# Nanobody design against a Chlorobiales histidine phosphotransferase

The target is a histidine phosphotransferase from Chlorobiales.

Target sequence: MRIAQDMKKITVHVDAELQDIVPLFLENRRADVAKLTHAVQNGMLTEVYSIAHNLAGTGAGYGFEEISLIGRAMCDALKMNYLDALPPLISRLQTYLDAVEVVYRPSE

Starting nanobody, numbered sequentially along the chain: QVQLQESGGGLVQAGGSLRLSCAASGTTSNIALKGWYRQAPGKEREFVATITRRGAAIYADSVKGRFTISRDNAKNTVYLQMNSLKPEDTAVYYCAVLSRRNVDPFYWGQGTQVTVSS

Co-folded model of the target and the binder:
Amino acid sequence: MRIAQDMKKITVHVDAELQDIVPLFLENRRADVAKLTHAVQNGMLTEVYSIAHNLAGTGAGYGFEEISLIGRAMCDALKMNYLDALPPLISRLQTYLDAVEVVYRPSE
Amino acid sequence: QVQLQESGGGLVQAGGSLRLSCAASGTTSNIALKGWYRQAPGKEREFVATITRRGAAIYADSVKGRFTISRDNAKNTVYLQMNSLKPEDTAVYYCAVLSRRNVDPFYWGQGTQVTVSS
């Protein structure tokens, strides 16, 4: 029984009007975790910035404020040349995406 | 192809109000979400507000209670009413739209400058 894992679920309520869009948005974000992991491991900092900038700019607009916060933290880390912050931020993104459960509200 | 025209920016004293407008034209049938983002000098572009076609709205915490997003579907226009403006609201404000076919990236207009003097 994995009780600790179940208690980390994060419910995000989204208008049902967006139900045909949000799954693709989240799928793209899960692919971003793999791309970020690869880019950091290989010193591809321009690619890390490009992905982080997109996370920061788009997450909150769909209701996923945590994605935007993580993206902004990555951008800040890159600006400060604080690269040791990047792997924990990627892990935070993966954990969030694994924990998030979207609940759609009907809009009539 | 969607085209976005922002208007309503300007210079205002702290505590004042502005109303931004964004008219969308072109192929608008695929727009699911409209919103406002802003970019202050030296900072990343940040989310301000989004609204669905049916009127469901999301706001950044920093603007809740002061800003109101609304829409006029007949004019394909979204508005941002900004009250109780603060100097930290100074930024270029961008209209953004999300297409149902391409969720990544948002399409953005050229922006309108809002300057709040103390």

All structures and outcomes here are computed predictions, and none has been checked by experiment.

## CDR1, CDR2 and their neighbours

Q: Would ordering T to S at position 52 with R to I at position 54 give me a better binder?

A: No, a worse one is predicted, so the starting design remains the baseline. Binder T52 rests against target D15 and L18 and hydrogen-bonds to E17, whereas serine only hydrogen-bonds to D15. Binder I54 keeps the backbone bond to target E17 and adds contact with D15 and S107. Losing L18 may matter, but the two swaps cannot be separated.

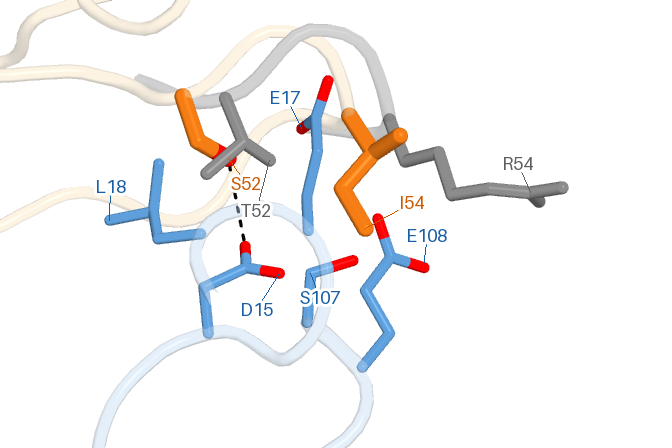
T to S at 52 and R to I at 54, with old side chains gray, new ones orange, and target residues including D15, E17 and L18 blue. The close-ups each come from a single predicted structure, whose polar contacts are dashed; the text counts only contacts that most of the models share.

Q: Would a variant with N to G at position 30 outcompete the baseline for the target?

A: Plausibly not; they look evenly matched in prediction. Neither residue makes lasting contact with the target from this CDR1 position, which may be why the side chain is dispensable.

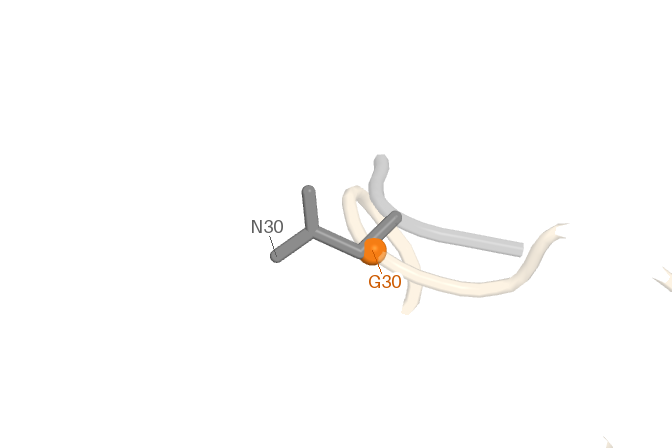
N to G at 30, with no target residue close enough to draw.

Q: Do L to I at position 33 and T to V at position 50 make the binder less effective?

A: Yes, far less effective in the model, which finds no reliable binding arrangement. In the baseline, binder L33 grazes target L18 and G61, and binder T50 hydrogen-bonds to the G61 backbone. Valine has threonine's shape without its hydroxyl, so losing that bond is a possible cause, though this pair does not isolate it.

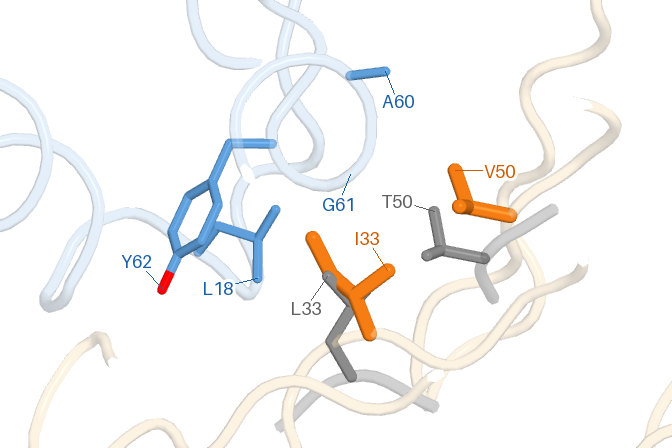
L to I at 33 and T to V at 50, near target L18, A60, G61 and Y62.

Q: What would you expect from A to S at position 56?

A: Expect roughly unchanged binding. Binder A56 in CDR2 lies against target D15, and serine keeps that contact while adding a hydrogen bond. Such a bond may gain little because both partners could otherwise bond to water. The swap is not kept.

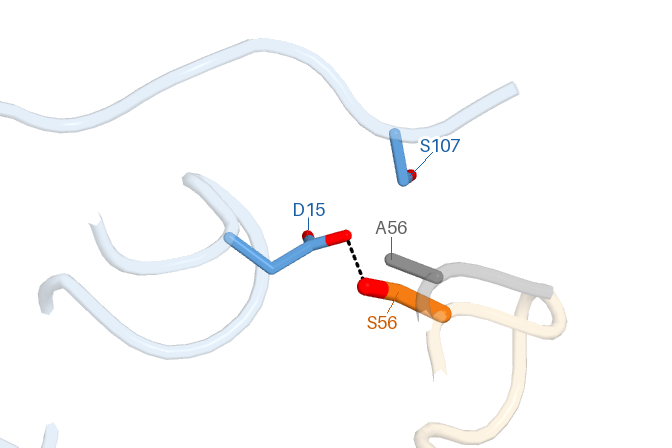
A to S at 56, beside target D15 and S107.

## CDR3 together with the other loops

Q: Would T to Y at position 52 with F to M at position 106 give me a better binder?

A: No, the prediction is a worse binder. Binder Y52 still touches target D15 and L18 but gives up the hydrogen bond to E17, and binder T50 and A56 each lose an interaction. In CDR3, methionine keeps target T58 but loses phenylalanine's contact with Y62. Either a crowded CDR2 or the missing aromatic ring could be responsible.

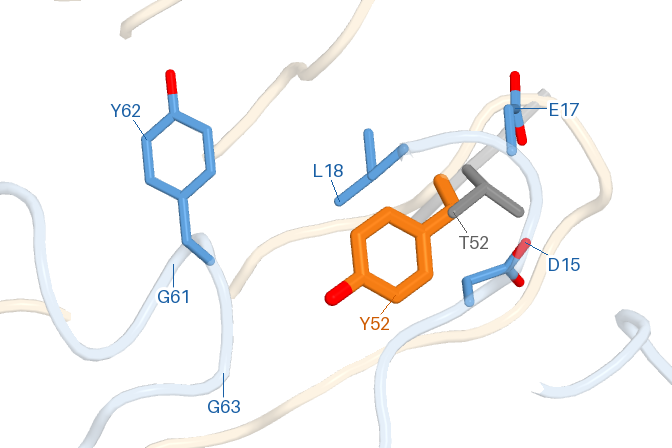
T to Y at 52, with target residues including D15, E17, L18 and Y62.

Q: Would a variant with R to S at position 54 and V to I at position 103 outcompete the baseline?

A: Plausibly not; the model puts them about level. Binder S54 keeps the backbone bond to target E17 and adds hydrogen bonds to E17 and S107. Binder V103 nestles among target I21, L24 and F25 and bonds through its backbone to Y62, while isoleucine holds none of these. A gain may offset a loss, but neither swap is seen alone.

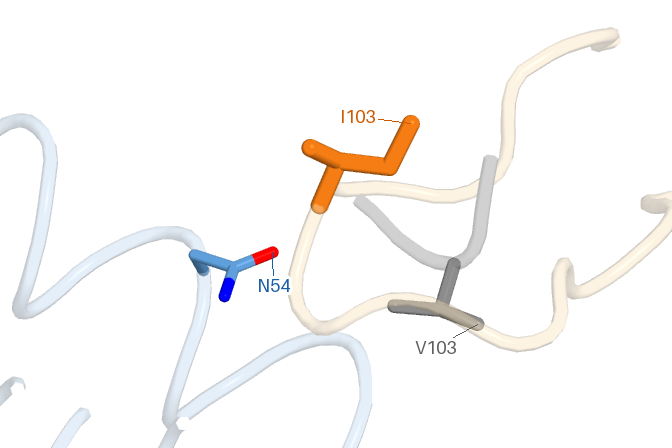
V to I at 103 near target N54, with the old binder laid onto the new pose.

Q: Does L to T at position 33 make the binder less effective?

A: Yes, predicted binding falls sharply, and the variant cannot be placed on the target with confidence. Leucine only brushes target L18 and G61, so its contacts understate its importance. A shorter, polar side chain may fill this partly hydrophobic spot poorly or give the binder's loops less support.

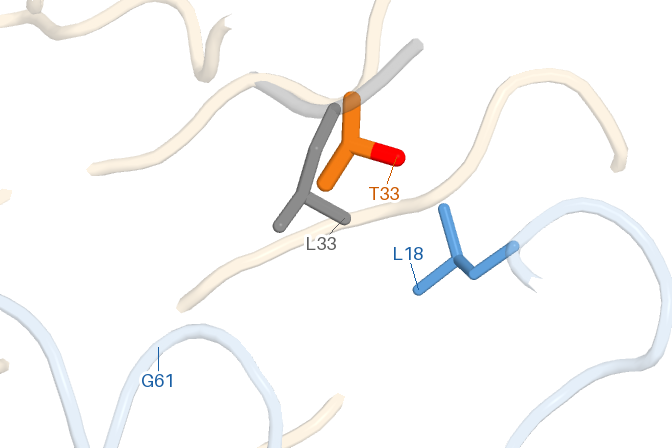
L to T at 33 near target L18 and G61, with the variant laid onto the earlier pose.

Q: What would you expect from T to L at position 52?

A: Expect much weaker binding, with no dependable model of the complex. Threonine fits against target D15 and L18 while bonding to E17. Leucine is longer and branches farther from the backbone, so it may not fit the same space.

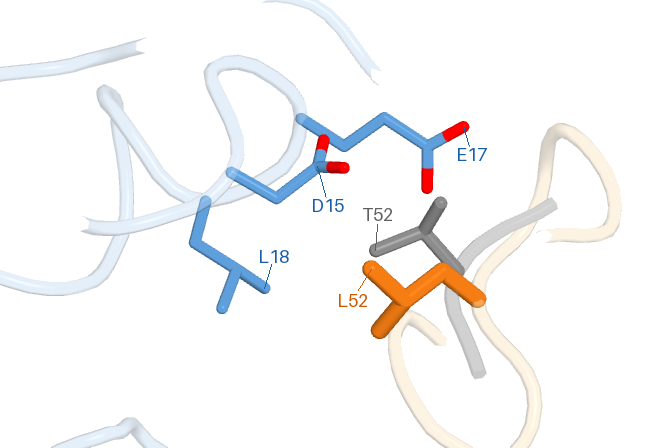
T to L at 52, beside target D15, E17 and L18.

Q: Would ordering S to D at position 99 give me a better binder?

A: Yes, a better one is predicted, and D99 joins the baseline. Neither residue at this CDR3 position steadily touches the target. Binder E44 even loses a hydrogen bond to target H53, and binder R100 loses contact with target I21. The contacts do not explain the gain; an effect on loop shape is one possibility.

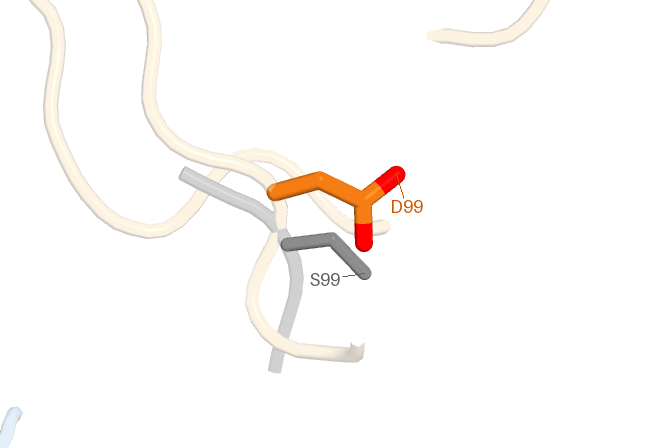
S to D at 99, with no target residue close enough to draw.

## CDR1 beside target L18

Q: Would a variant with L to V at position 33 outcompete the new baseline?

A: No, it is predicted to lose by a wide margin. Valine touches target L18 as leucine does, but target G61 loses both its contact with binder F47 and its backbone hydrogen bond with binder T50. The shorter side chain may change how this face of the nanobody sits.

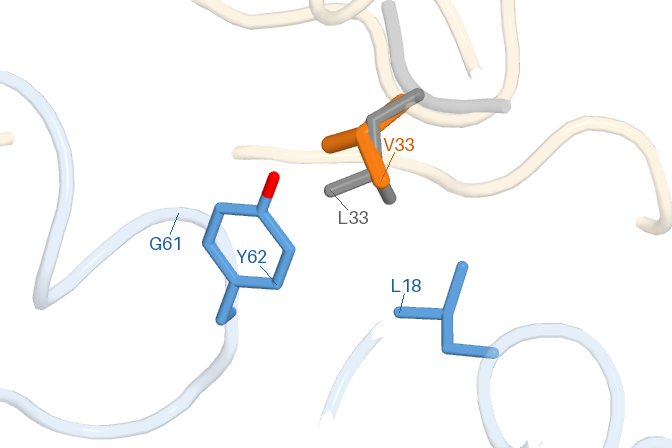
L to V at 33, near target L18, G61 and Y62.

Q: Does L to I at position 33, on its own, make the binder less effective?

A: No, it is modelled as equally effective, and leucine stays. Isoleucine retains target L18 and also reaches Y62. Given the threonine and valine results, the position seems to need a hydrophobic side chain of leucine's size. This also casts suspicion on T to V at position 50 in the earlier pair, although the baseline has since changed.

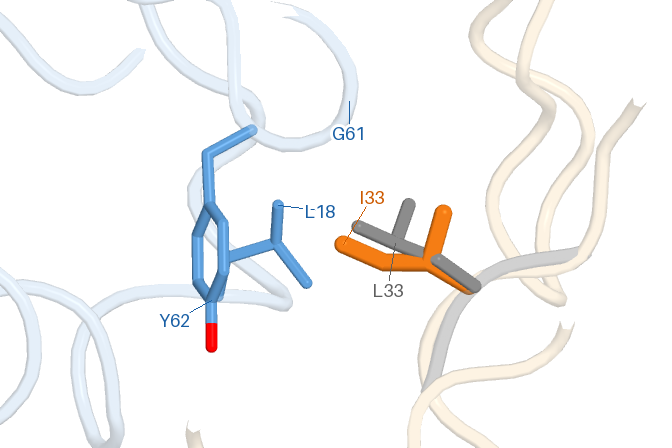
L to I at 33, near target L18, G61 and Y62.

## CDR3 along the target helices

Q: What would you expect from R to G at position 100?

A: Expect weaker binding. Binder R100 forms a salt bridge with target D20, whereas glycine offers only a backbone hydrogen bond to Y62. Binder V103 also slips off target I21 and L24. Several new contacts appear elsewhere, but they apparently do not make up for the lost charge and a possibly looser loop.

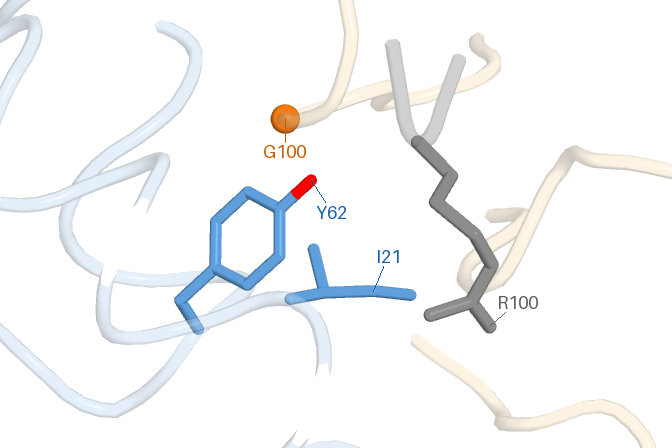
R to G at 100 near target I21 and Y62, with the old binder laid onto the new pose.

Q: Would ordering F to D at position 106 give me a better binder?

A: No, it is computed to be worse. In this baseline the phenylalanine ring covers target T58 and G61, while aspartate finds no lasting partner. Binder D104 also loses its hydrogen bond to target N28. A small charged group seems poorly suited to this uncharged stretch of helix.

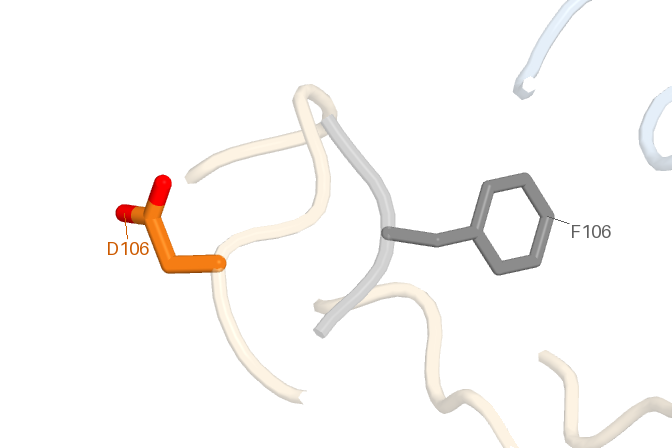
F to D at 106, with the old binder laid onto the new pose and no target residue close enough to draw.

Q: Would a variant with R to H at position 100 outcompete the baseline?

A: No, the model suggests it would lose. Histidine leans on target I21 but, being shorter and mostly neutral, does not replace the salt bridge to D20. Glycine loses that bridge too, which suggests that arginine's reach and charge matter.

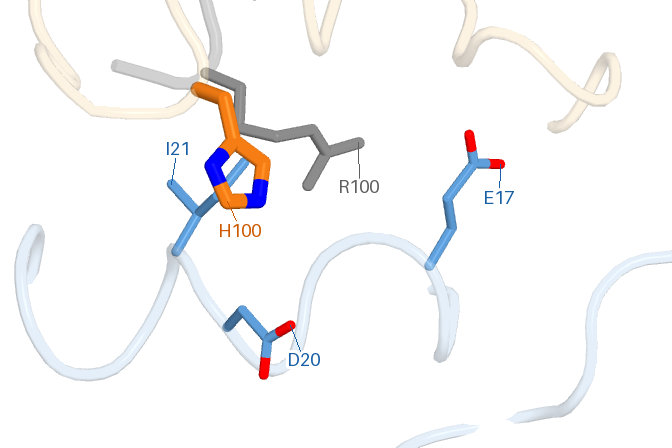
R to H at 100, beside target E17, D20 and I21.

Q: Does V to F at position 103 make the binder less effective?

A: Yes, it is predicted to be less effective. Phenylalanine still meets target I21 and L24, but loses valine's contact with F25 and the backbone hydrogen bond to Y62. The ring may be too bulky to settle into this hydrophobic patch.

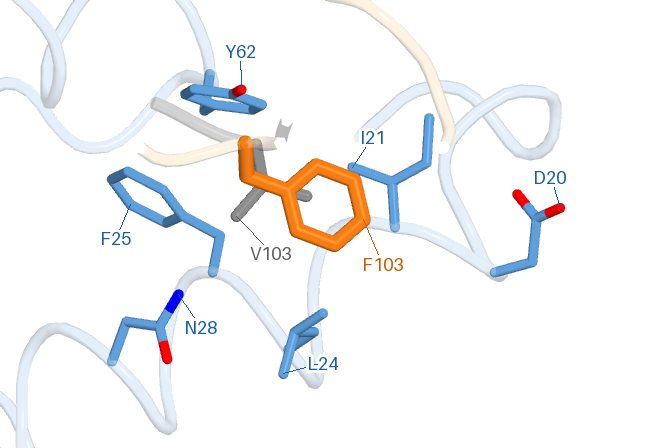
V to F at 103, with target residues including I21, L24, F25 and Y62.

## The acidic patch at CDR2 and the polar edge of CDR3

Q: What would you expect from T to Y at position 52 with R to K at position 54?

A: Expect far weaker binding; no trustworthy bound structure emerges. In the baseline both binder residues hydrogen-bond to target E17, and T52 also touches D15 and L18. Lysine preserves the charge, and every variant with a large residue at 52 fares poorly, so tyrosine is the likelier cause, though unproven.

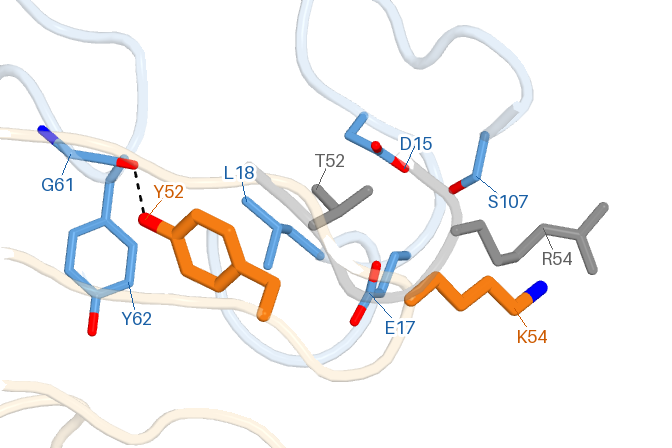
T to Y at 52 and R to K at 54, with target residues including D15, E17, L18 and S107.

Q: Would R to S at position 53 with D to N at position 104 give me a better binder?

A: No, a worse one is expected. Each swap turns a salt bridge into a hydrogen bond, position 53 with target E17 and position 104 with target R29. Binder R100 picks up a bridge to E17, while binder V103 loses target F25. Weaker charge pairing is a plausible cause, but neither swap can be singled out.

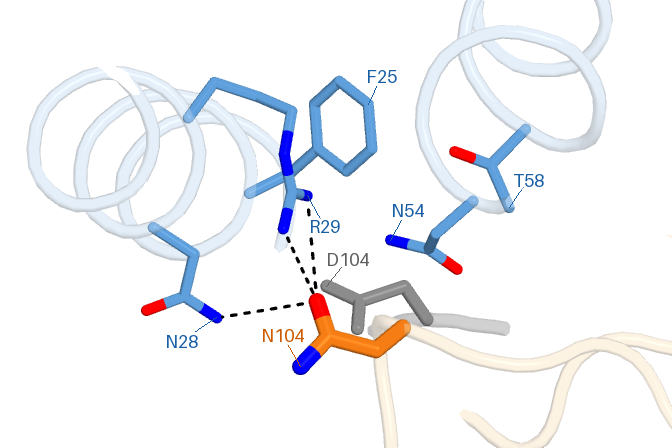
D to N at 104, among target F25, N28, R29, N54 and T58.

Q: Would a variant with A to S at position 56 and P to Q at position 105 outcompete the baseline?

A: Yes, by a large predicted margin, and both swaps are kept. Binder S56 and T52 each gain a hydrogen bond to target D15, while binder R100 bonds to the target E17 backbone and regains I21. Glutamine, like proline, only skims target N54 and T58. Serine alone makes little difference in the starting design, so the gain may come from the combination or from freeing CDR3 of proline's rigidity.

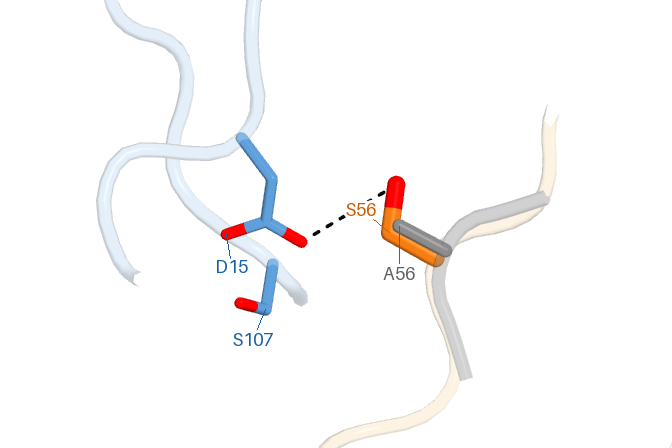
A to S at 56, beside target D15 and S107.

Q: Does T to V at position 52 make the binder less effective?

A: No, predicted binding is about equal, and threonine stays. Valine gives up the hydrogen bonds to target D15 and E17 but fits against both residues and L18. A compact, branched shape therefore seems to matter more here than the hydroxyl.

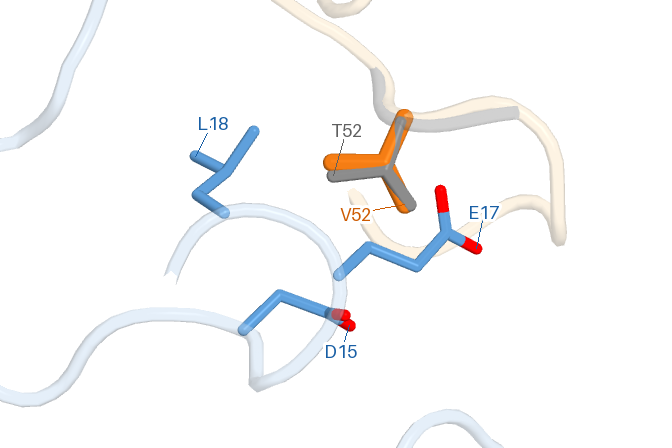
T to V at 52, beside target D15, E17 and L18.

## The whole interface

The best design carries S to D at position 99, A to S at position 56 and P to Q at position 105. It is predicted to bind far better than the start, with a confidently modelled interface.

Final sequence: QVQLQESGGGLVQAGGSLRLSCAASGTTSNIALKGWYRQAPGKEREFVATITRRGSAIYADSVKGRFTISRDNAKNTVYLQMNSLKPEDTAVYYCAVLDRRNVDQFYWGQGTQVTVSS

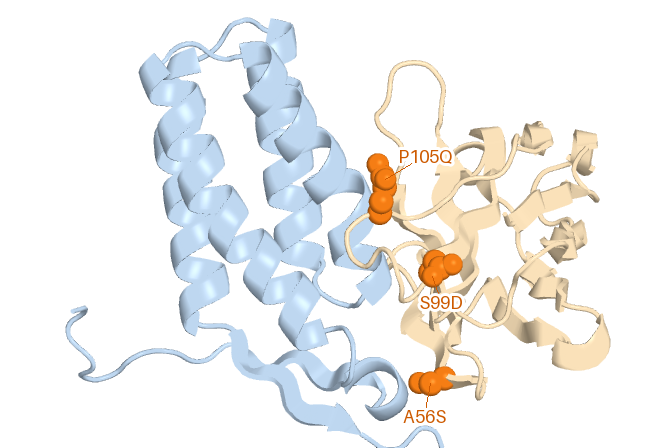
The final complex, with the target pale blue, the binder pale orange and the side chains that differ from the start as orange spheres.

Around target D15, E17 and L18, the predictions favor leucine or isoleucine at binder position 33 and threonine or valine at 52, with the backbones of binder R53 and R54 holding E17. Binder Y37, F47 and T50 cover the target helix from G57 to G61, and the T50 hydroxyl looks worth keeping.

In CDR3, they favor arginine at 100 facing target D20, a small hydrophobic valine at 103 against target I21, L24 and F25, and phenylalanine at 106 over target T58 and G61. Aspartate at 104, opposite target R29, probably helps too. They also favor binder D99 and the pairing of S56 with Q105, although positions 99 and 105 make little or no direct contact.

The predictions argue against shortening binder residue 33, placing large side chains at 52 or an aromatic ring at 103, putting aspartate at 106, and removing the loops' salt bridges.